Engineer: The target is a flagellar FlbD family protein from Actinomycetota, possibly a single domain: MIMLTRLSGQAFALNSDLIERAEATPDTVVTLVDGTKHVVSESVAEVAQRVKSFRASVLALATDFEADQGGVPSLRLLPSDPAGN

The starting antibody Fv is: VH: EVQLQQSGAELVKAGASVKLSCPASGLTLSKSEIHWVKQRPEQGLEWIGRILPGNGDTKFDPKFQGKATITADTSSNTAYLQLSSLTSEDTAVYYCARKAAGTLQYWGQGTTLTVSS VL: DIQMTQSSSSFSVSLGDRVTITCKATEDLLNAVAWYQQKPGSAPRLLISGASDLETGVPSRFSGSGSGKDYTLSITSLQTEDVATYYCQQYLISSITFGGGTKLEIK

Backbone model:
């Protein structure tokens, strides 16, 4: 999901996988694969950058899961069971 | 057809506040994004911030946090810029503009603010 | 965050010249670049958006080009009405920034 802003100021979340195209006419219109259109305050370049950033963050999480499987376990001292404190 | 008819020149004492107006015609402010830009004498353009008048949402350049307040009245179709604690650094022309898809397509004629000691 | 640099603050030019004004960004802009013309005593006028898209009513002697971090505005066959200051602007992010401006002066 990426966050976009209507010209009224209302924020909304959009599934970026459903975006077919974005065009400036003169405001930015995001057209979905089903033909639905959203007019947004963000530029075409800003929409593209948010899609890129979202996909990069998903890839970074996948990389962190792979690294954790190869990591050295950390040891922690367990605290004593607190008696009423 | 679209016009941003800014208020006239202002002469204001240092330490005071001023409120500049940007009445719009040929556009509906509640469906528009309005930006404010500062230009000091013989200097470049500086972005101050913007408002989405439909819900009053604002965003500012950090340099203008605490200095500038941006408001709008959708019933009068007018945007406002208020500047506080005026100094000689605030002497400039102030523009309002309507943004579309990242660019500033319609500009007001600018308001000249002079801050006197 | 994104800084825009126009390497020359002024050019001395002659009528009929080809003039090239440059703008460099600190980040790749994905062509989210606009160019403005400002004449003395007037508000800026949008000339070009998307790095190369000429606005309606702008003479065809104006053109824009570039990619990545490096962008140019070109004027072929300079006219008297083209004597002005020119600004680039990034709009890749919502906090827009301008270049410092390039003033054209007749020599």
């Amino acid at each position: 999901m990426i966050m976009l802003t209507r010209l009224s100021g209302q924020a909304f979340a959009l599934n970026s996988d459903l975006i077919e195209r974005a065009e400036a006419t003169p405001d930015t219109v995001v057209t979905l694969v089903d033909g639905t259109k959203h007019v947004v305050s963000e530029s075409v370049a800003e929409v593209a950058q948010r899609v890129k950033s979202f996909r990069a963050s998903v890839l970074a999480l996948a990389t962190d899961f792979e690294a954790d499987q190869g990591g050295v376990p950390s040891l922690r001292l367990l605290p004593s069971d607190p008696a009423g404190n | 057809e679209v016009q941003l008819q800014q208020s006239g020149a202002e002469l204001v004492k240092a330490g005071a506040s001023v409120k500049l107006s940007c009445p719009a015609s040929g556009l509906t402010l509640s469906k528009s994004e309005i930006h404010w830009v500062k230009q000091r004498p013989e200097q470049g353009l500086e972005w101050i911030g913007r408002i989405l008048p439909g819900n009053g949402d604002t965003k500012f350049d950090p340099k203008f946090q605490g200095k500038a307040t941006i408001t709008a009245d959708t019933s009068s179709n007018t945007a406002y810029l208020q500047l506080s604690s005026l100094t000689s650094e605030d002497t400039a022309v102030y523009y309002c503009a309507r943004k579309a898809a990242g660019t500033l397509q319609y500009w007001g004629q600018g308001t000249t603010l002079t801050v006197s000691s | 965050d994104i800084q825009m640099t126009q390497s020359s603050s002024s050019f001395s030019v002659s009528l009929g010249d080809r003039v090239t004004i440059t703008c460099k960004a600190t980040e790749d802009l994905l062509n989210a670049v606009a160019w403005y013309q400002q004449k003395p005593g007037s508000a800026p006028r949008l000339l070009i958006s998307g790095a190369s898209d000429l606005e309606t009513g702008v003479p065809s002697r104006f053109s824009g080009s570039g990619s990545g971090k490096d962008y140019t505005l070109s004027i072929t066959s300079l006219q008297t009405e083209d004597v002005a200051t020119y600004y680039c602007q990034q709009y890749l992010i919502s906090s827009i920034t301008f270049g410092g401006g390039t003033k054209l002066e007749i020599k």

Where do they meet?

Analyst: The heavy chain covers target loops around Ser8 and Asp27, and the light chain meets target Ser43 and the following helix. Numbering is sequential along each chain, and residues not marked heavy or light are the target's. Every structure and outcome here is a computer prediction, not a measurement.

Engineer: What about light Leu30 to Tyr with light Ser94 to Arg?

Analyst: The leucine grazes Ala45 and Gln49, and the serine makes a backbone hydrogen bond to Glu46. The variant ranks lower. Tyrosine hydrogen-bonds to Lys52, while arginine bonds to Ser41 and forms a salt bridge with Glu42. But arginine also loses the backbone bond and sits near the like-charged Arg50, possibly outweighing those additions.

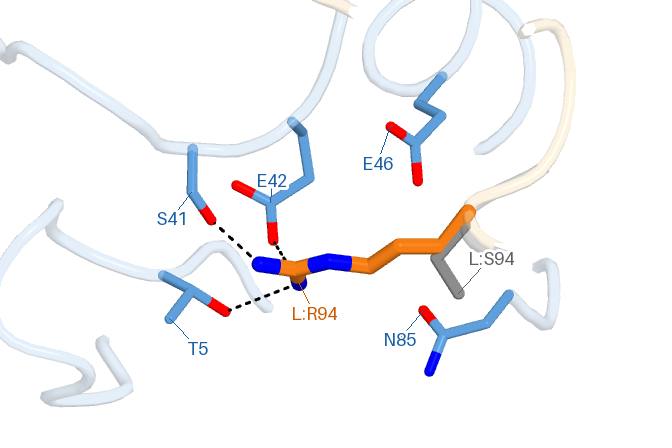
Light Ser94 to Arg near Ser41, Glu42 and Glu46, with the old side chain gray, the new orange and target residues blue. The close-ups each come from a single predicted structure, whose polar contacts are dashed; some don't hold up in repeat predictions, and the text doesn't count them.

Engineer: Heavy Ser32 to Asn, light Tyr91 to Leu and light Ser94 to Asp?

Analyst: Heavy Ser32 brushes Leu7, light Tyr91 packs against Ser43 with a backbone hydrogen bond, and light Ser94 holds Glu46. This is a large predicted loss, with no reliable pose. Aspartate might repel Glu46, but any of the mutations could be responsible.

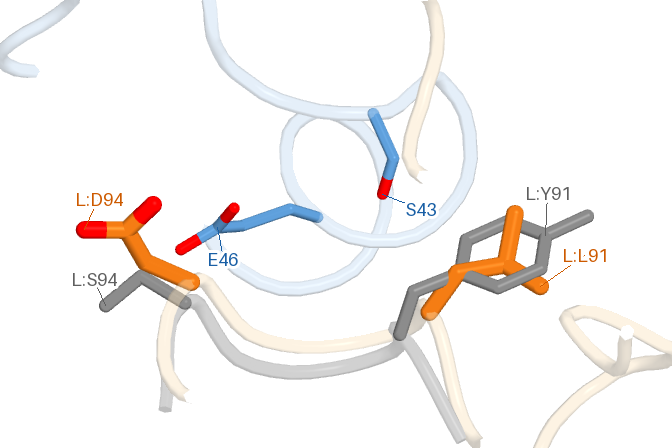
Light Tyr91 to Leu and Ser94 to Asp, overlaid on the parent's pose beside Ser43 and Glu46.

Engineer: And heavy Ser32 to Ile, heavy Glu33 to Pro and light Tyr91 to Phe?

Analyst: The heavy residues skim Leu7 and Ser41 respectively, and the tyrosine holds Ser43. The calculation strongly disfavors this, leaving the docking uncertain. Proline may distort its loop, so we cannot blame tyrosine's missing hydroxyl.

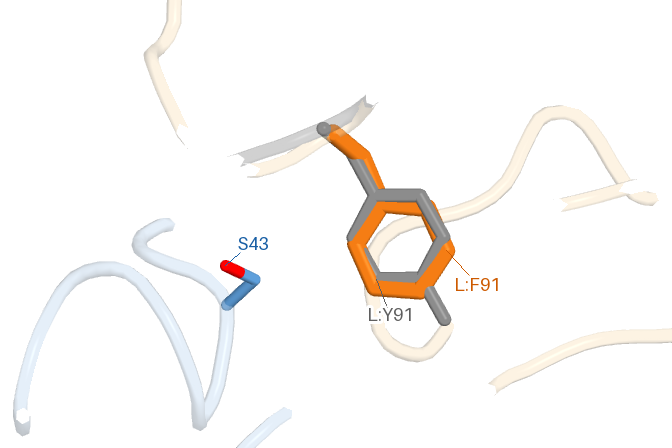
Light Tyr91 to Phe, overlaid on the parent's pose at Ser43.

Engineer: Heavy Ala100 to Ser with light Ile93 to Thr?

Analyst: Alanine rests on Pro26, and isoleucine hardly reaches Glu46. Predicted affinity is higher, and this becomes the parent. Serine keeps the packing and hydrogen-bonds to Asp27, a plausible benefit, though threonine, still marginal at Glu46, may contribute.

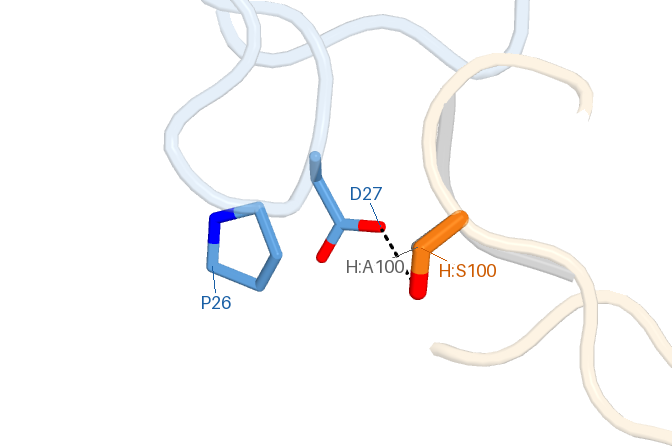
Heavy Ala100 to Ser beside Pro26 and Asp27.

Engineer: What does heavy Ala101 to Met do?

Analyst: The alanine fits against Ala24 and Asp27. Methionine makes a far poorer predicted binder, without a dependable pose. There is probably too little room for a long side chain.

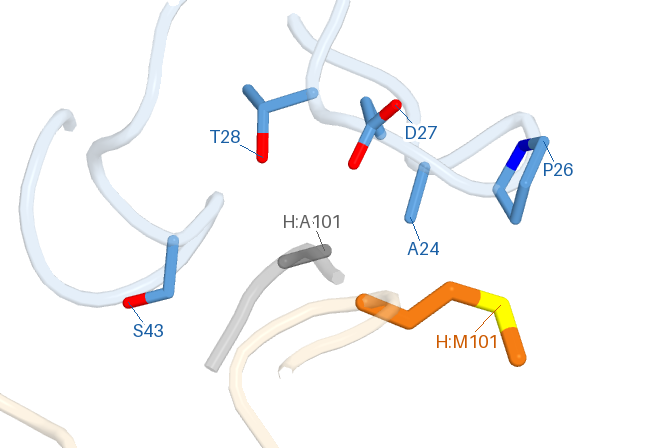
Heavy Ala101 to Met among Ala24, Pro26, Asp27, Thr28 and Ser43.

Engineer: Heavy Ser100 to Gly with light Ser94 to Gly?

Analyst: The heavy serine engages Pro26 and Asp27, the light one Glu46. The pair ranks far lower, and its placement is unresolved. Glycines remove side chains and may loosen both loops.

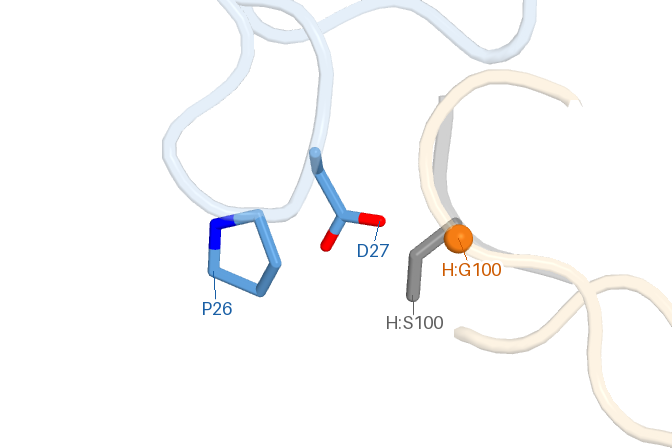
Heavy Ser100 to Gly beside Pro26 and Asp27.

Engineer: How about heavy Asn55 to Tyr?

Analyst: Asparagine hydrogen-bonds backbone to backbone with Ser8, bonds to Gly9's backbone and packs there too. Predicted affinity is much lower, and no convincing pose emerges. A bulky ring probably cannot reproduce that close polar fit.

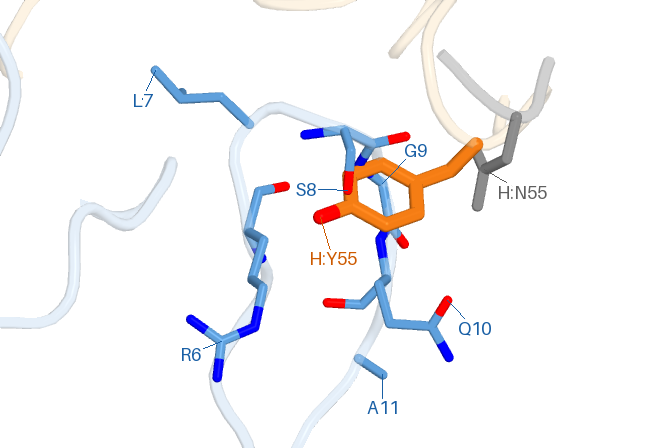
Heavy Asn55 to Tyr, overlaid on the parent's pose near Ser8, Gly9 and Gln10.

Engineer: Heavy Leu52 to Phe?

Analyst: Leucine lies against Gly9. The calculation favors phenylalanine, which is carried forward. Its ring covers Thr5, Leu7, Ser8, Gly9 and Ser41, apparently filling space that leucine leaves open.

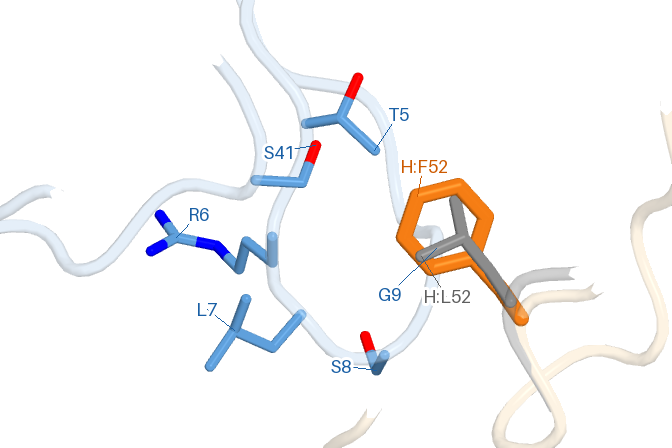
Heavy Leu52 to Phe beside Thr5 through Gly9 and Ser41.

Engineer: Heavy Ser100 to Arg with light Glu27 to Arg?

Analyst: Serine contacts Pro26 and Asp27, while the glutamate has no consistent partner. The ranking is essentially unchanged, so the parent stays. The light arginine grazes Gln49. The heavy one pairs with Asp27, but heavy Arg98 loses its own salt bridge there and some packing goes, suggesting an even trade.

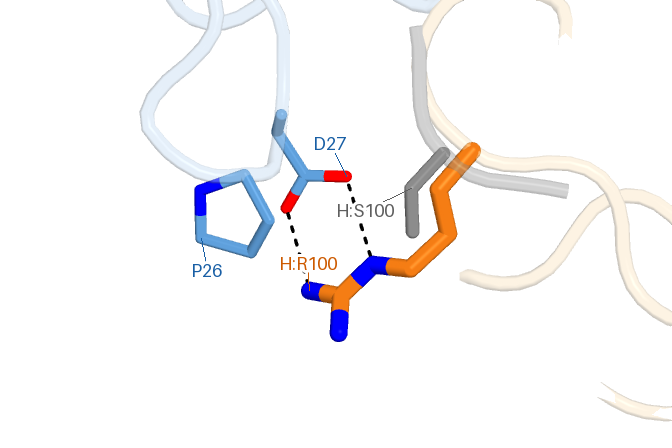
Heavy Ser100 to Arg beside Pro26 and Asp27.

Engineer: Heavy Ser30 to Thr with heavy Ser32 to Gly?

Analyst: Both brush Leu7, and the former also Ser8. The result is a predicted loss. Threonine stays peripheral, and glycine gains a backbone bond with Leu7. However, heavy Arg98's bridge disappears and heavy Ser100 swaps packing on Pro26 for a hydrogen bond, which may cost more.

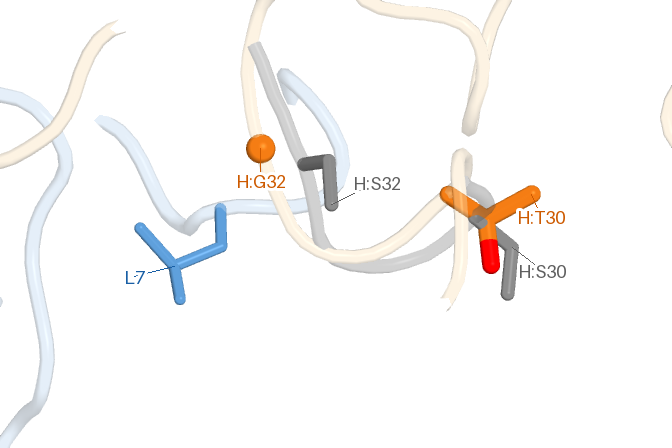
Heavy Ser30 to Thr and Ser32 to Gly near Leu7.

Engineer: Heavy Gly102 to Leu with light Ser94 to Asn?

Analyst: Glycine just reaches Ser43, and serine bonds to Glu46. The variant is heavily disfavored by the calculation and has no trustworthy pose. Leucine may crowd the interface, or asparagine may disturb the Glu46 bond.

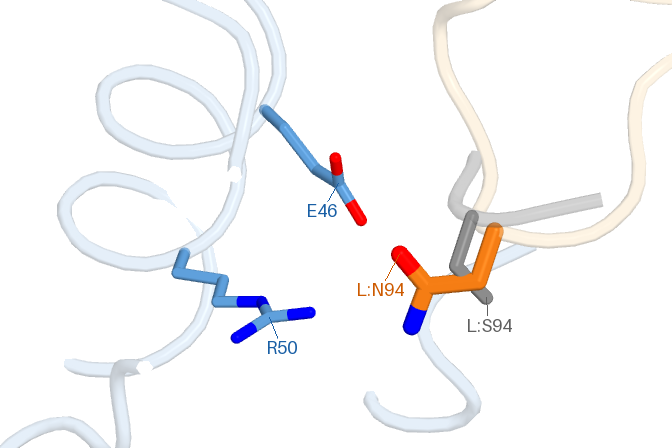
Light Ser94 to Asn, overlaid on the parent's pose near Glu46 and Arg50.

Engineer: What about heavy Phe52 to His with light Tyr91 to Ser?

Analyst: Phenylalanine covers the patch around Gly9, and tyrosine sits on Ser43. This is a poorer predicted binder. Histidine bonds to Leu7's backbone but packs only against Ser8 and Gly9. Serine keeps the Ser43 backbone bond without the packing. Reduced surface contact is the likely cost.

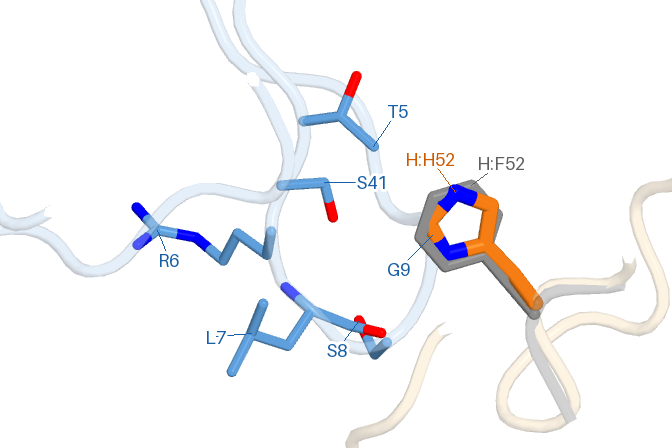
Heavy Phe52 to His beside Thr5 through Gly9 and Ser41.

Engineer: Heavy Ser100 to Lys, light Ala32 to Pro and light Leu92 to Tyr?

Analyst: Serine engages Pro26 and Asp27, alanine skims Ala45, and leucine packs against it. Predicted affinity drops sharply. Lysine pairs with Asp27, proline presses on Ala45 and tyrosine bonds to Gln49, while heavy Arg98's bridge and heavy Phe52's Leu7 contact vanish. The contacts alone don't explain so large a drop.

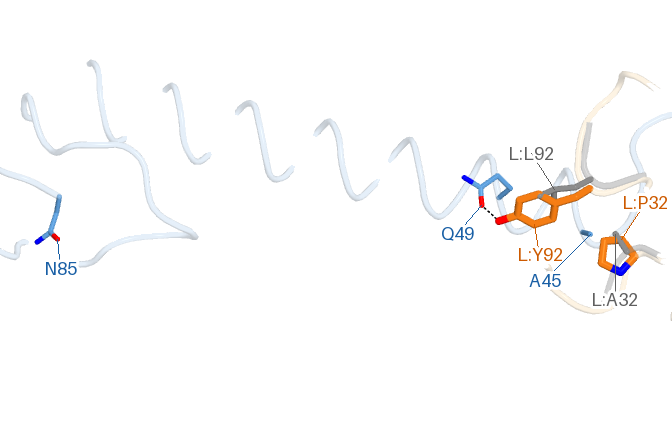
Light Leu92 to Tyr and Ala32 to Pro near Ala45 and Gln49.

Engineer: Heavy Arg98 to Lys with heavy Ser100 to Tyr?

Analyst: Arginine bridges to Asp27, and serine hydrogen-bonds to it beside Pro26. The combination ranks lower. Lysine finds no lasting partner, and tyrosine merely packs on Pro26 and Asp27. Losing both polar links probably hurts.

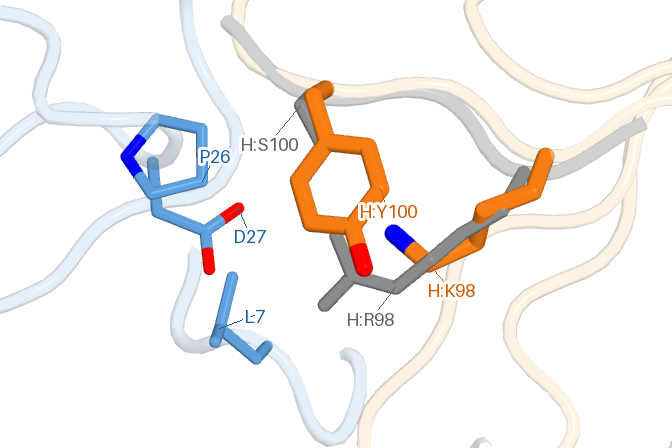
Heavy Ser100 to Tyr and Arg98 to Lys with Leu7, Pro26 and Asp27.

Engineer: Heavy Gly54 to Pro, heavy Gly102 to Ser and light Tyr91 to Gly?

Analyst: The glycines graze Ser8 and Ser43 respectively, and tyrosine holds Ser43. The predicted loss is large. Proline packs on Ser8, serine stays marginal, and the new glycine keeps only the backbone bond. Heavy Asn55 loses its Ser8 bond, and heavy Ser100 and Ala101 release Asp27, suggesting widespread disruption.

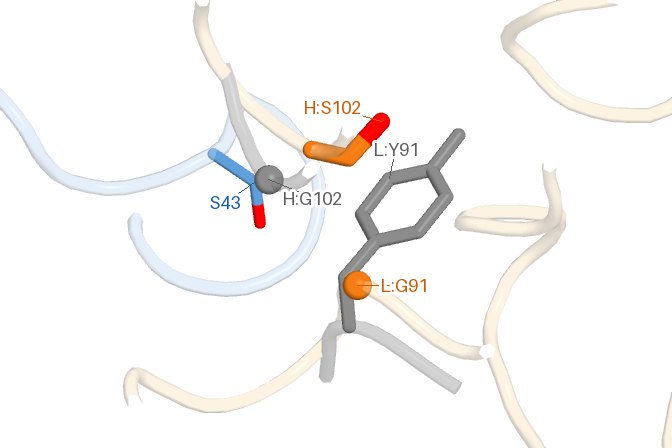
Light Tyr91 to Gly and heavy Gly102 to Ser around Ser43.

Engineer: Heavy Lys31 to Glu?

Analyst: Lysine scarcely meets Leu7. The variant ranks about level and is not kept. Glutamate only brushes Leu7 and Ser8, so charge seems unimportant here.

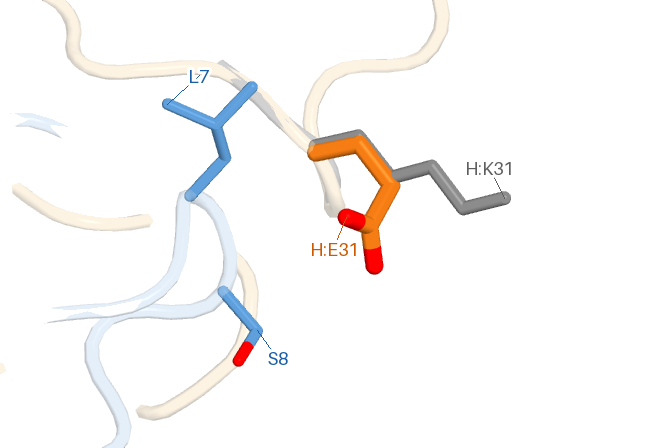
Heavy Lys31 to Glu near Leu7 and Ser8.

Engineer: That mutation together with heavy Gln105 to Leu and light Leu30 to Tyr?

Analyst: The old residues all touch lightly: lysine at Leu7, glutamine at Pro26, leucine at Ala45 and Gln49. This is a predicted gain and the new parent. The new leucine packs on Pro26, while tyrosine packs on Gln49 and bonds to Lys52. Since glutamate alone changes little, these two probably help, though neither is isolated. Tyrosine's earlier setback may therefore reflect its arginine companion.

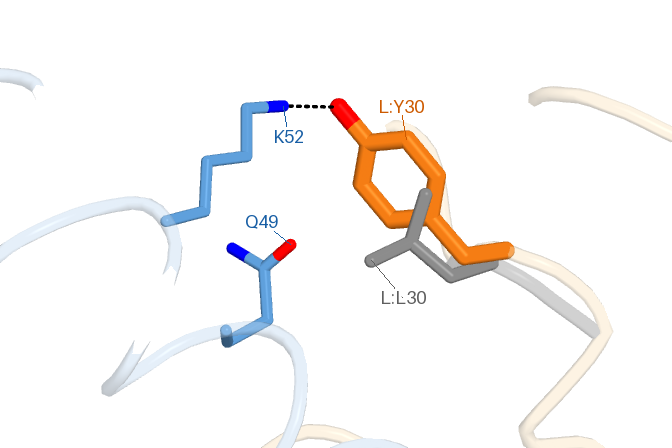
Light Leu30 to Tyr beside Gln49 and Lys52.

Engineer: And heavy Arg98 to His?

Analyst: Arginine supplies the Asp27 salt bridge. Predicted affinity is lower. Histidine, shorter and mostly neutral, makes no stable contact, and packing on Leu7 and Pro26 recedes. New bonds from heavy Ser100 to the target backbone apparently cannot compensate.

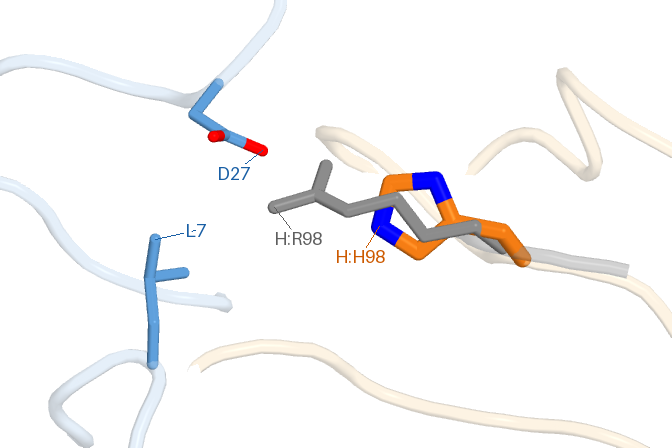
Heavy Arg98 to His with Leu7 and Asp27.

Engineer: Which design is best overall?

Analyst: The one carrying heavy Glu31, Phe52, Ser100 and Leu105 with light Tyr30 and Thr93. It ranks far above the start, with a confidently modelled interface: VH: EVQLQQSGAELVKAGASVKLSCPASGLTLSESEIHWVKQRPEQGLEWIGRIFPGNGDTKFDPKFQGKATITADTSSNTAYLQLSSLTSEDTAVYYCARKSAGTLLYWGQGTTLTVSS VL: DIQMTQSSSSFSVSLGDRVTITCKATEDLYNAVAWYQQKPGSAPRLLISGASDLETGVPSRFSGSGSGKDYTLSITSLQTEDVATYYCQQYLTSSITFGGGTKLEIK

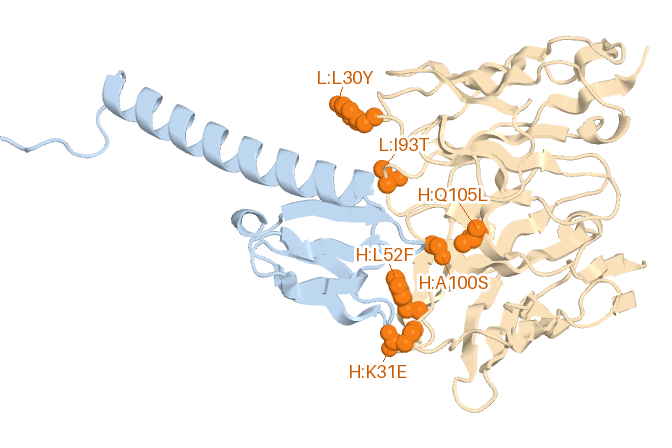
The final complex, target pale blue and binder pale orange, with mutated side chains as orange spheres.

Engineer: So what does this target want?

Analyst: Around Gly9, the predictions favor an aromatic ring at heavy Phe52 and compact hydrogen bonding from heavy Asn55. At Pro26 and Asp27, they favor heavy Arg98's salt bridge, a small hydroxyl at heavy Ser100, a small heavy Ala101 and probably hydrophobic heavy Leu105. Toward the helix, the favored design uses light Tyr91 on Ser43, light Ser94 on Glu46, light Leu92 on Ala45 and Gln49, and light Tyr30 reaching Lys52.

The predictions disfavor bulk at heavy positions 55 and 101, and replacing heavy Arg98. Every variant altering light Tyr91 or Ser94, or adding proline, also ranks lower, though always with other mutations present. New contacts tend not to pay when established ones are lost.